User: The target is an NAD(P)H-binding protein from Gammaproteobacteria, possibly just one domain of it.

Target sequence: MKRVLILGATGQIAQWVALDLGQHADVQQTLLLRNPRKLSGREPANAQVVIGDVLDKKLLRQVMVGQDIVYANLIGEDLDKQARAIIAAMQACGVHRLVFVLSLGADFGAP

Starting nanobody: QVQLQESGGGLVQPGGSLRLSCAASGSPISGNVVGWYRQAPGKQREPVAISTRDGDAYYAEPVKGRFTISRDNAQNKVYLQMNSLKPEDTAVYYCWLRRSGYTDSSWGQGTQVTVSS

This is the structural model for those sequences.
Amino acid sequence: MKRVLILGATGQIAQWVALDLGQHADVQQTLLLRNPRKLSGREPANAQVVIGDVLDKKLLRQVMVGQDIVYANLIGEDLDKQARAIIAAMQACGVHRLVFVLSLGADFGAP
Amino acid sequence: QVQLQESGGGLVQPGGSLRLSCAASGSPISGNVVGWYRQAPGKQREPVAISTRDGDAYYAEPVKGRFTISRDNAQNKVYLQMNSLKPEDTAVYYCWLRRSGYTDSSWGQGTQVTVSS
């Protein structure tokens, strides 16, 4: 069982990743998003939805614990602040795999 | 290589308590992430309680308020205090450790907890 945390799940690329991962029986997803109306009734069966912001330190750690990999599709302002918050939470929670996608069309799935 | 050994499992009635213990060797628990997972028959292994590197604790929703994870860094041990046990808590409980900077996890052999009237 691989546990995947998807941050910025309201981003178009993150939604496509979630749908693709939803086809894998050996994957369990957690989707962190700010706008719940985009996903109600449409999330993959292997996904748990959490409403919140990556800048909420306690919430981010709560969703981060137990994860194997983080997919981060970040958009909006303060991208550097969001990235630092994600890295700090990953370090505290012992998560060491990150796929980081910038909102400006950065390579999908690359490190 | 890291070795983890659980103890303290057993048969208990609903509403009862158990304390699980995990002895670690080959790596300190200090500075690393440690926790407990469980696997019920026919289910996927799932996280139950995780202590972060700085000692904060996070719990799966079904066990919040009933279970408490703790560490003894000096003795290199991790504990899980389980109160108000329910039949749905029946599972094999595994001690878990992930070293800082590693993608691999270390697992114990597991200890059976059975909650039955």
């Amino acid at each position: 069982m691989k546990r995947v945390l998807i941050l910025g799940a309201t981003g178009q690329i993150a939604q496509w990743v979630a749908l693709d991962l939803g086809q894998h029986a050996d994957v369990q997803q957690t989707l962190l998003l700010r706008n719940p109306r985009k996903l109600s009734g449409r999330e993959p069966a292997n996904a748990q939805v959490v409403i919140g912001d990556v800048l909420d330190k306690k919430l981010l750690r709560q969703v981060m614990v137990g994860q194997d990999i983080v997919y981060a599709n970040l958009i909006g302002e303060d991208l550097d602040k969001q990235a630092r918050a994600i890295i700090a939470a990953m370090q505290a929670c012992g998560v060491h795999r990150l796929v980081f996608v910038l909102s400006l069309g950065a390579d999908f799935g690359a490190p | 290589q890291v070795q983890l050994q659980e103890s303290g499992g057993g048969l208990v009635q609903p509403g009862g308590s158990l304390r699980l213990s995990c002895a670690a060797s080959g790596s300190p628990i200090s500075g690393n992430v440690v926790g407990w997972y469980r696997q019920a028959p026919g289910k996927q292994r799932e996280p139950v309680a995780i202590s972060t590197r700085d000692g904060d604790a996070y719990y799966a929703e079904p066990v919040k308020g009933r279970f408490t994870i703790s560490r003894d860094n000096a003795q290199n041990k991790v504990y899980l205090q389980m109160n108000s046990l329910k039949p749905e808590d029946t599972a094999v409980y595994y001690c878990w450790l992930r070293r800082s900077g590693y993608t691999d996890s270390s697992w114990g052999q597991g200890t059976q907890v059975t909650v039955s009237s």

How does this design sit on the target?

Reply: Every structure and binding outcome here comes from computation, not measurement. Residues are numbered sequentially along each chain, without an antibody scheme.

The binder's CDR2 lies against two target helices. Tyr58 and Ile50 cover the target's Val65, with Tyr58 also reaching Arg61 and Gln62. Thr52, Arg53 and CDR1's Val33 gather around the target's Gln91, Ala92 and Cys93.

In CDR3, Arg98 forms a salt bridge with the target's Asp68 and hydrogen bonds to the backbone of Gln67 and Gly94, while Gly101 and Thr103 meet the target's His96 and Arg97. Framework residues Gln44, Arg45 and Pro47 touch the target's Met1 and Arg3.

User: With the G101M mutation, does the binder become less sticky toward the target?

Reply: Yes, it is predicted to be less sticky. Gly101 makes a backbone hydrogen bond to the target's His96, whereas Met101 finds no stable contact. The binder's Tyr102 takes over that bond, and Thr103 shifts from the target's Arg97 to His96. The loop may need glycine's small size or flexibility.

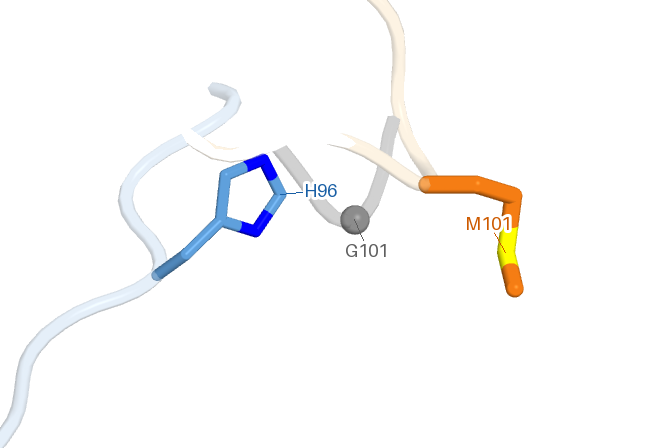
G101M beside the target's His96, with the old side chain gray, the new one orange and target residues blue. Here and below, any dashes link polar atoms that lie close in one sampled model; the text follows the consensus of the predictions, so the two can differ.

User: Y58E would impair recognition of the target. True?

Reply: True, predicted recognition is impaired. Glu58 gains a salt bridge with the target's Arg61 and still touches Val65, but loses Gln62. The binder's Thr52 also leaves Cys93 and hydrogen bonds to Arg61. The new polar contacts apparently cannot replace a broad aromatic ring.

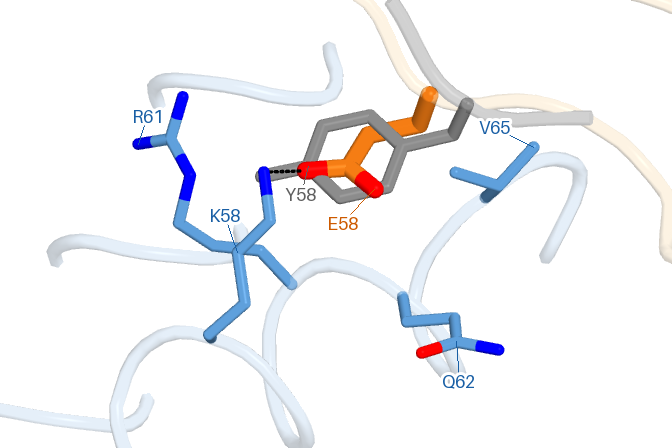
Y58E with the target's Lys58, Arg61, Gln62 and Val65.

User: Briefly, R53E plus Y102F and binding?

Reply: The pair greatly impairs predicted binding, and the mutant cannot be placed reliably. Arg53 normally hydrogen bonds to the backbone of the target's Gln91 and Ala92, while Tyr102 only grazes His96. That makes the charge reversal the likelier cause, though this mutant cannot separate the two.

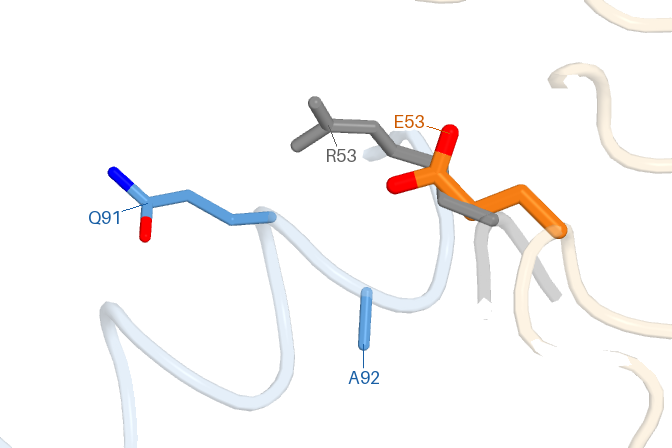
R53E with the target's Gln91 and Ala92.

User: Should I50L go into the affinity-maturation round?

Reply: No, it is predicted to undermine binding severely. Ile50 rests on the target's Val65, and with leucine no dependable binding mode emerges. Both side chains are hydrophobic and equal in size, so the fit probably depends on isoleucine's branching close to the backbone.

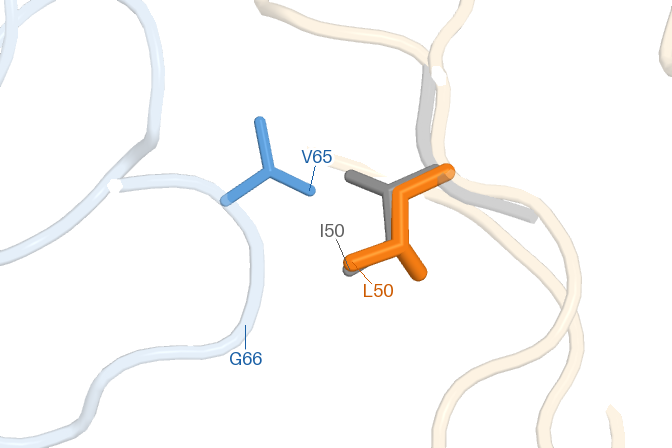
I50L with the target's Val65 and Gly66.

User: Does R53N favour binding or disfavour it?

Reply: Neither, the predictions suggest. Asn53 keeps the hydrogen bonds to the target's Gln91 and Ala92 and still lies against Ala92, so a positive charge seems unnecessary here. The binder's Asp56 gains a salt bridge with the target's Arg61, and Arg98 touches His96, without a net benefit. Arg53 stays.

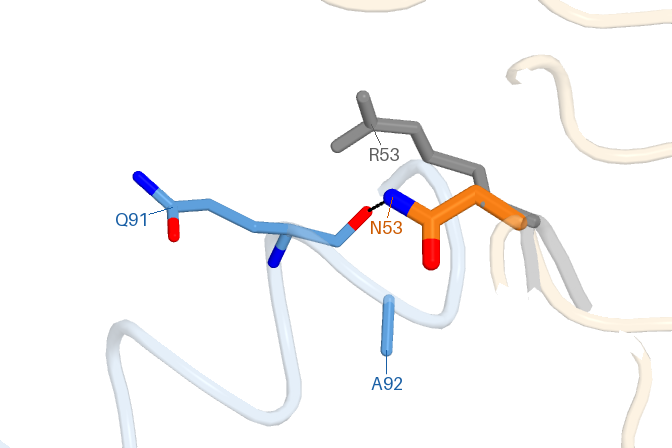
R53N with the target's Gln91 and Ala92.

User: With R53E alone, does the binder become less sticky?

Reply: Yes, far less sticky in the model, with no trustworthy placement. This mutation is therefore damaging even without Y102F. The target's Gln91 and Ala92 end a helix, where backbone carbonyl oxygens tend to be exposed. Arginine and asparagine can donate hydrogen bonds to such oxygens, whereas glutamate would probably be repelled.

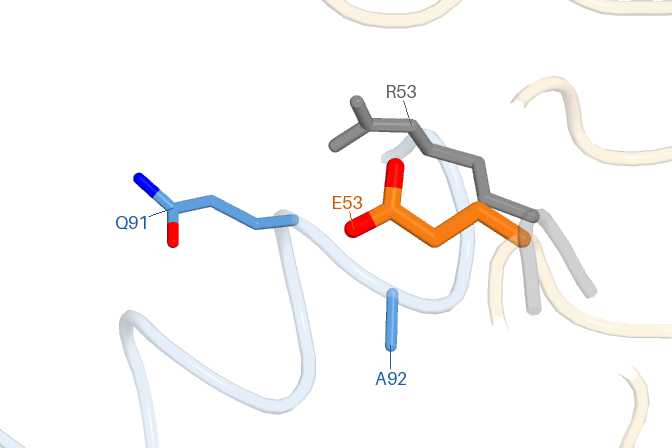
R53E alone, beside the target's Gln91 and Ala92.

User: R53L together with Y58E would impair recognition. True?

Reply: True, computed recognition is impaired. Leu53 keeps the backbone-to-backbone bond with the target's Ala92 but loses the packing there and the bond to Gln91. Glu58 again pairs with the target's Arg61 and gives up Gln62. Since Y58E is unfavourable by itself, leucine's share is unclear.

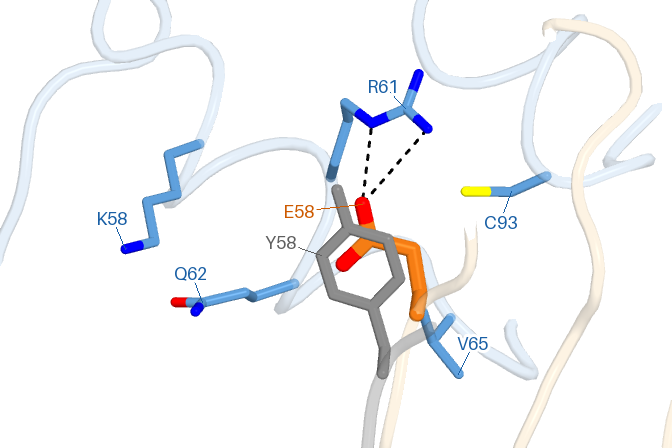
Y58E in the double mutant, with the target's Lys58, Arg61, Gln62, Val65 and Cys93.

User: Briefly, Y59Q and binding?

Reply: It sharply impairs predicted binding and leaves the complex uncertain. Tyr59 only brushes the target's Gln62, so direct contacts do not explain this. Its ring may help support the binder's own structure next to Tyr58.

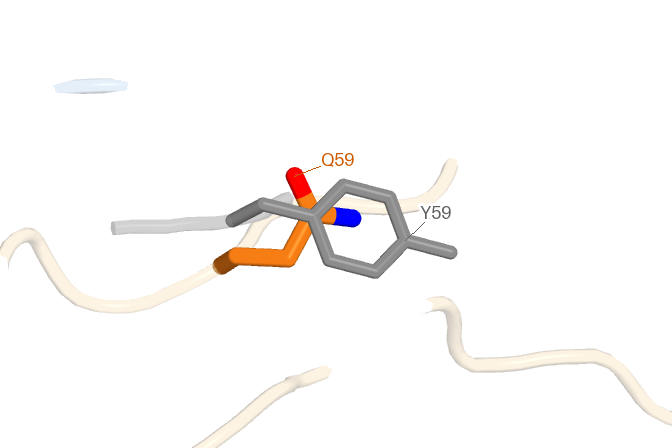
Y59Q, with no target residue near enough to be drawn.

User: Should Y58L with Y59L go into the affinity-maturation round?

Reply: No, the pair is predicted to undermine binding, and no convincing arrangement is found. It removes both the ring covering the target's Arg61, Gln62 and Val65 and the ring that skims Gln62. Hydrophobic character alone may not suffice, though either mutation could be responsible.

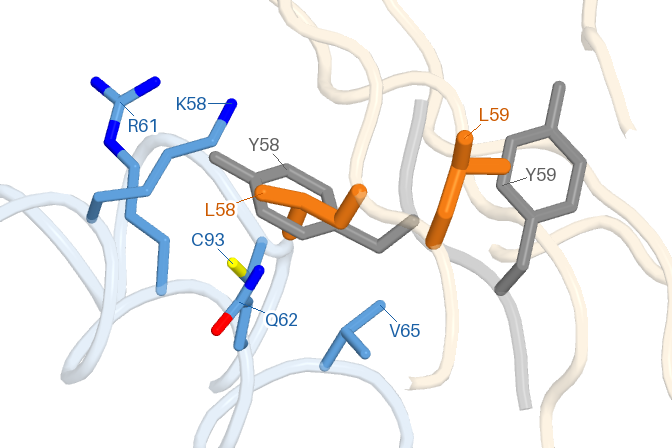
Y58L and Y59L with the target's Lys58, Arg61, Gln62, Val65 and Cys93.

User: Does Y58R favour binding or disfavour it?

Reply: The predictions strongly disfavour it, and the mutant has no reliable position on the target. Arginine replaces the ring lying on the target's Arg61, Gln62 and Val65 with a positive charge. Repulsion from Arg61 would explain why it fares worse than glutamate.

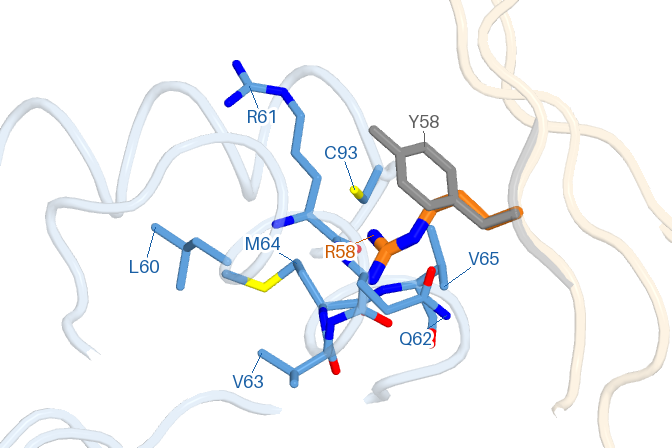
Y58R laid onto the earlier design's pose, with the target's Leu60 through Val65 and Cys93.

User: With V33N and Y59F, does the binder become less sticky?

Reply: Yes, it is expected to be much less sticky, and its placement is unresolved. V33N puts a polar amide where valine meets the target's Cys93, while Y59F removes a hydroxyl from a residue that scarcely reaches Gln62. Losing the hydrophobic contact is a plausible cause, but neither mutation is isolated.

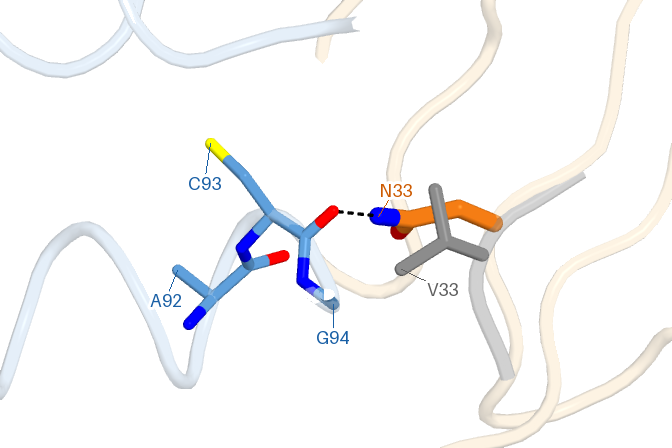
V33N with the target's Ala92, Cys93 and Gly94.

User: Y59F with S100N would impair recognition. True?

Reply: Not true, predicted recognition improves. Phe59 makes a backbone hydrogen bond to the target's Gln62, which tyrosine only brushed. Asn100, like serine, hardly touches His96, and the binder's Asp56 gains a salt bridge with the target's Arg61.

Neither mutation can take sole credit, although the result points toward V33N as the previous mutant's problem. Both are carried forward in what is now the best design so far.

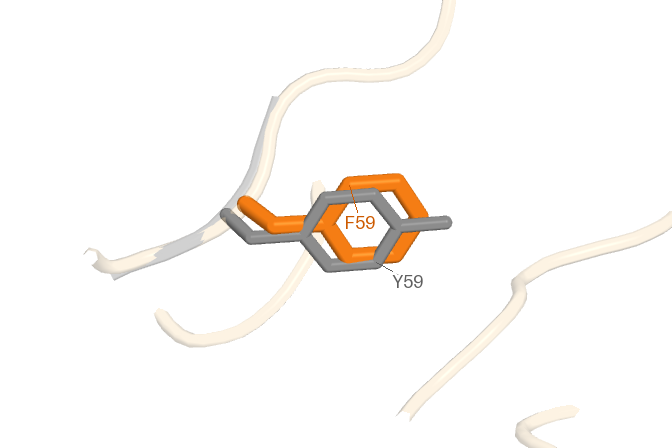
Y59F, with no target residue within drawing range.

User: Briefly, D56E on that design, and binding?

Reply: It improves predicted binding. Asp56 and Glu56 both form a salt bridge with the target's Arg61, so the kind of contact is unchanged. Glutamate's extra methylene may let the charges meet with less strain. Glu56 joins Phe59 and Asn100 in the best design so far.

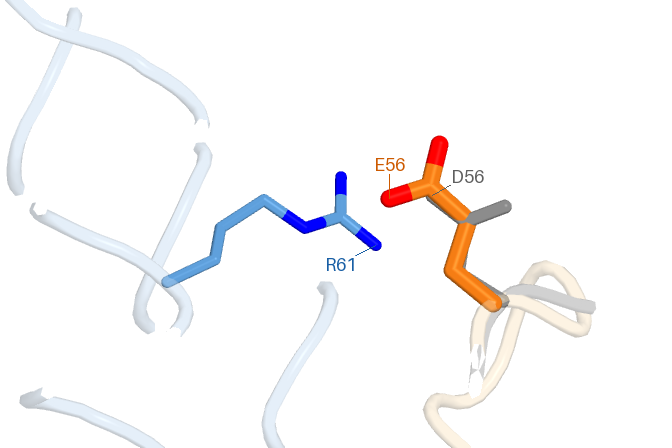
D56E with the target's Arg61.

User: Should T52A go into the affinity-maturation round?

Reply: No, in the model it undermines binding. Thr52 nestles against the target's Ala92 and Cys93, while alanine only just reaches Ala92. The smaller side chain probably leaves a gap against that helix.

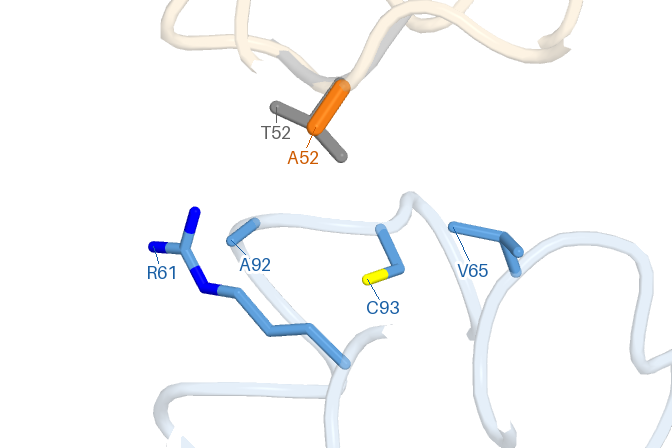
T52A with the target's Arg61, Val65, Ala92 and Cys93.

User: Does V33I with G101V favour binding or disfavour it?

Reply: The pair is predicted to disfavour it heavily, with no credible complex. Isoleucine adds bulk where Val33 meets the target's Cys93, and valine restricts the backbone where Gly101 bonds to His96. The G101M result casts suspicion on losing glycine, but crowding at the binder's position 33 could also contribute.

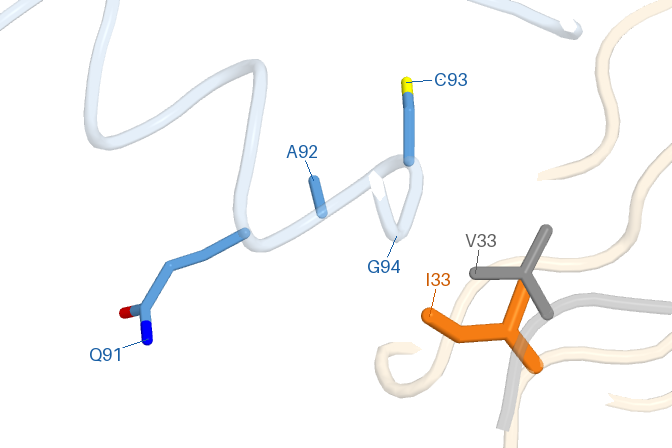
V33I with the target's Gln91, Ala92, Cys93 and Gly94.

User: With D54Q, does the binder become less sticky?

Reply: Yes, far less sticky by prediction. In the best design so far, Asp54 also forms a salt bridge with the target's Arg61. Neutral Gln54 rests on Ala92 instead, and neighbouring contacts disappear: the binder's Glu56 loses Arg61, Thr52 loses Cys93, and Arg53 loses its bond to Gln91. Asp54 seems to hold the whole CDR2 loop in position.

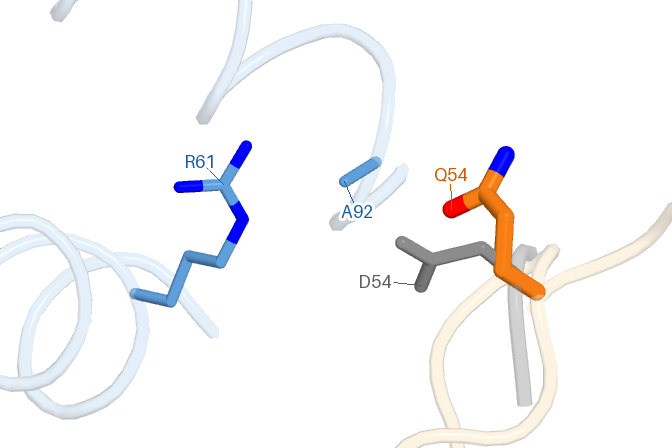
D54Q with the target's Arg61 and Ala92.

User: E56D with F59E would impair recognition. True?

Reply: True, modelled recognition is badly impaired, and the mutant's placement is uncertain. E56D undoes the favourable lengthening of the acid facing the target's Arg61. F59E removes the ring from the residue whose backbone bonds to Gln62. Their shares cannot be separated, but the result echoes Y59Q, which also made that position polar.

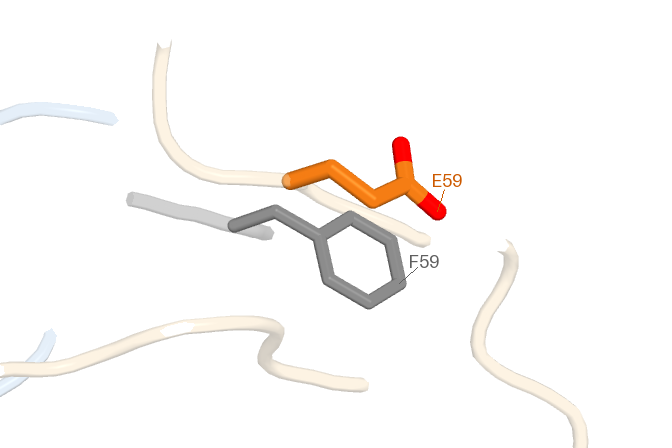
F59E, with no target residue close enough to appear.

User: Briefly, G101L and binding?

Reply: It impairs predicted binding. Leu101 retains glycine's backbone hydrogen bond to the target's His96, so the contacts do not account for the decline. As with methionine, a side chain here may crowd or strain the loop.

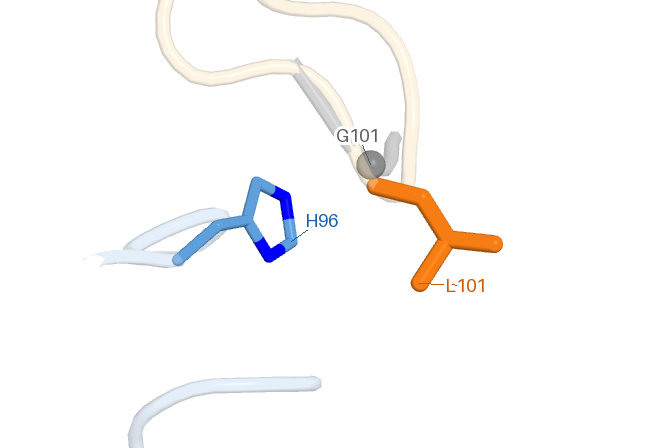
G101L with the target's His96.

User: Which design comes out best overall?

Reply: The one carrying D56E, Y59F and S100N. It is predicted to bind far better than the starting design, though confidence in its modelled interface is only moderate.

Final sequence: QVQLQESGGGLVQPGGSLRLSCAASGSPISGNVVGWYRQAPGKQREPVAISTRDGEAYFAEPVKGRFTISRDNAQNKVYLQMNSLKPEDTAVYYCWLRRNGYTDSSWGQGTQVTVSS

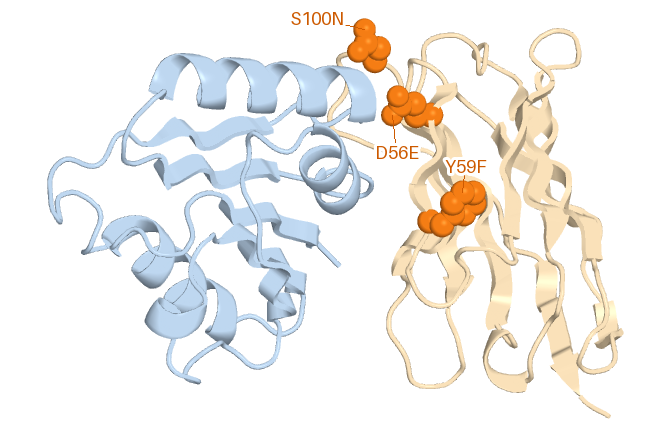
The whole final complex, with the target pale blue, the binder pale orange and the side chains that differ from the start as orange spheres.

User: What does this target want from a binder?

Reply: The predictions favour acids around the target's Arg61, with aspartate at binder position 54 and glutamate at 56. They also favour close packing, with Tyr58 and Ile50 over the target's Val65, and Thr52 and probably Val33 against Cys93. Binder position 53 suits a hydrogen bond donor, arginine or asparagine, facing the target's Gln91 and Ala92. Position 59 seems to need an aromatic ring, with phenylalanine favoured in combination with Asn100.

In CDR3, glycine is preferred at 101, beside the target's His96. The binder's Arg98 salt bridge to Asp68 and the framework contacts with Met1 and Arg3 persist in the final model, but no mutant tests their importance.

The predictions argue against an acid at binder position 53, neutralising 54, a charge in place of Tyr58, shrinking Thr52 or adding bulk at 101. Even a swap as mild as isoleucine to leucine at 50 is disfavoured, which suggests that shape matters here as much as chemistry.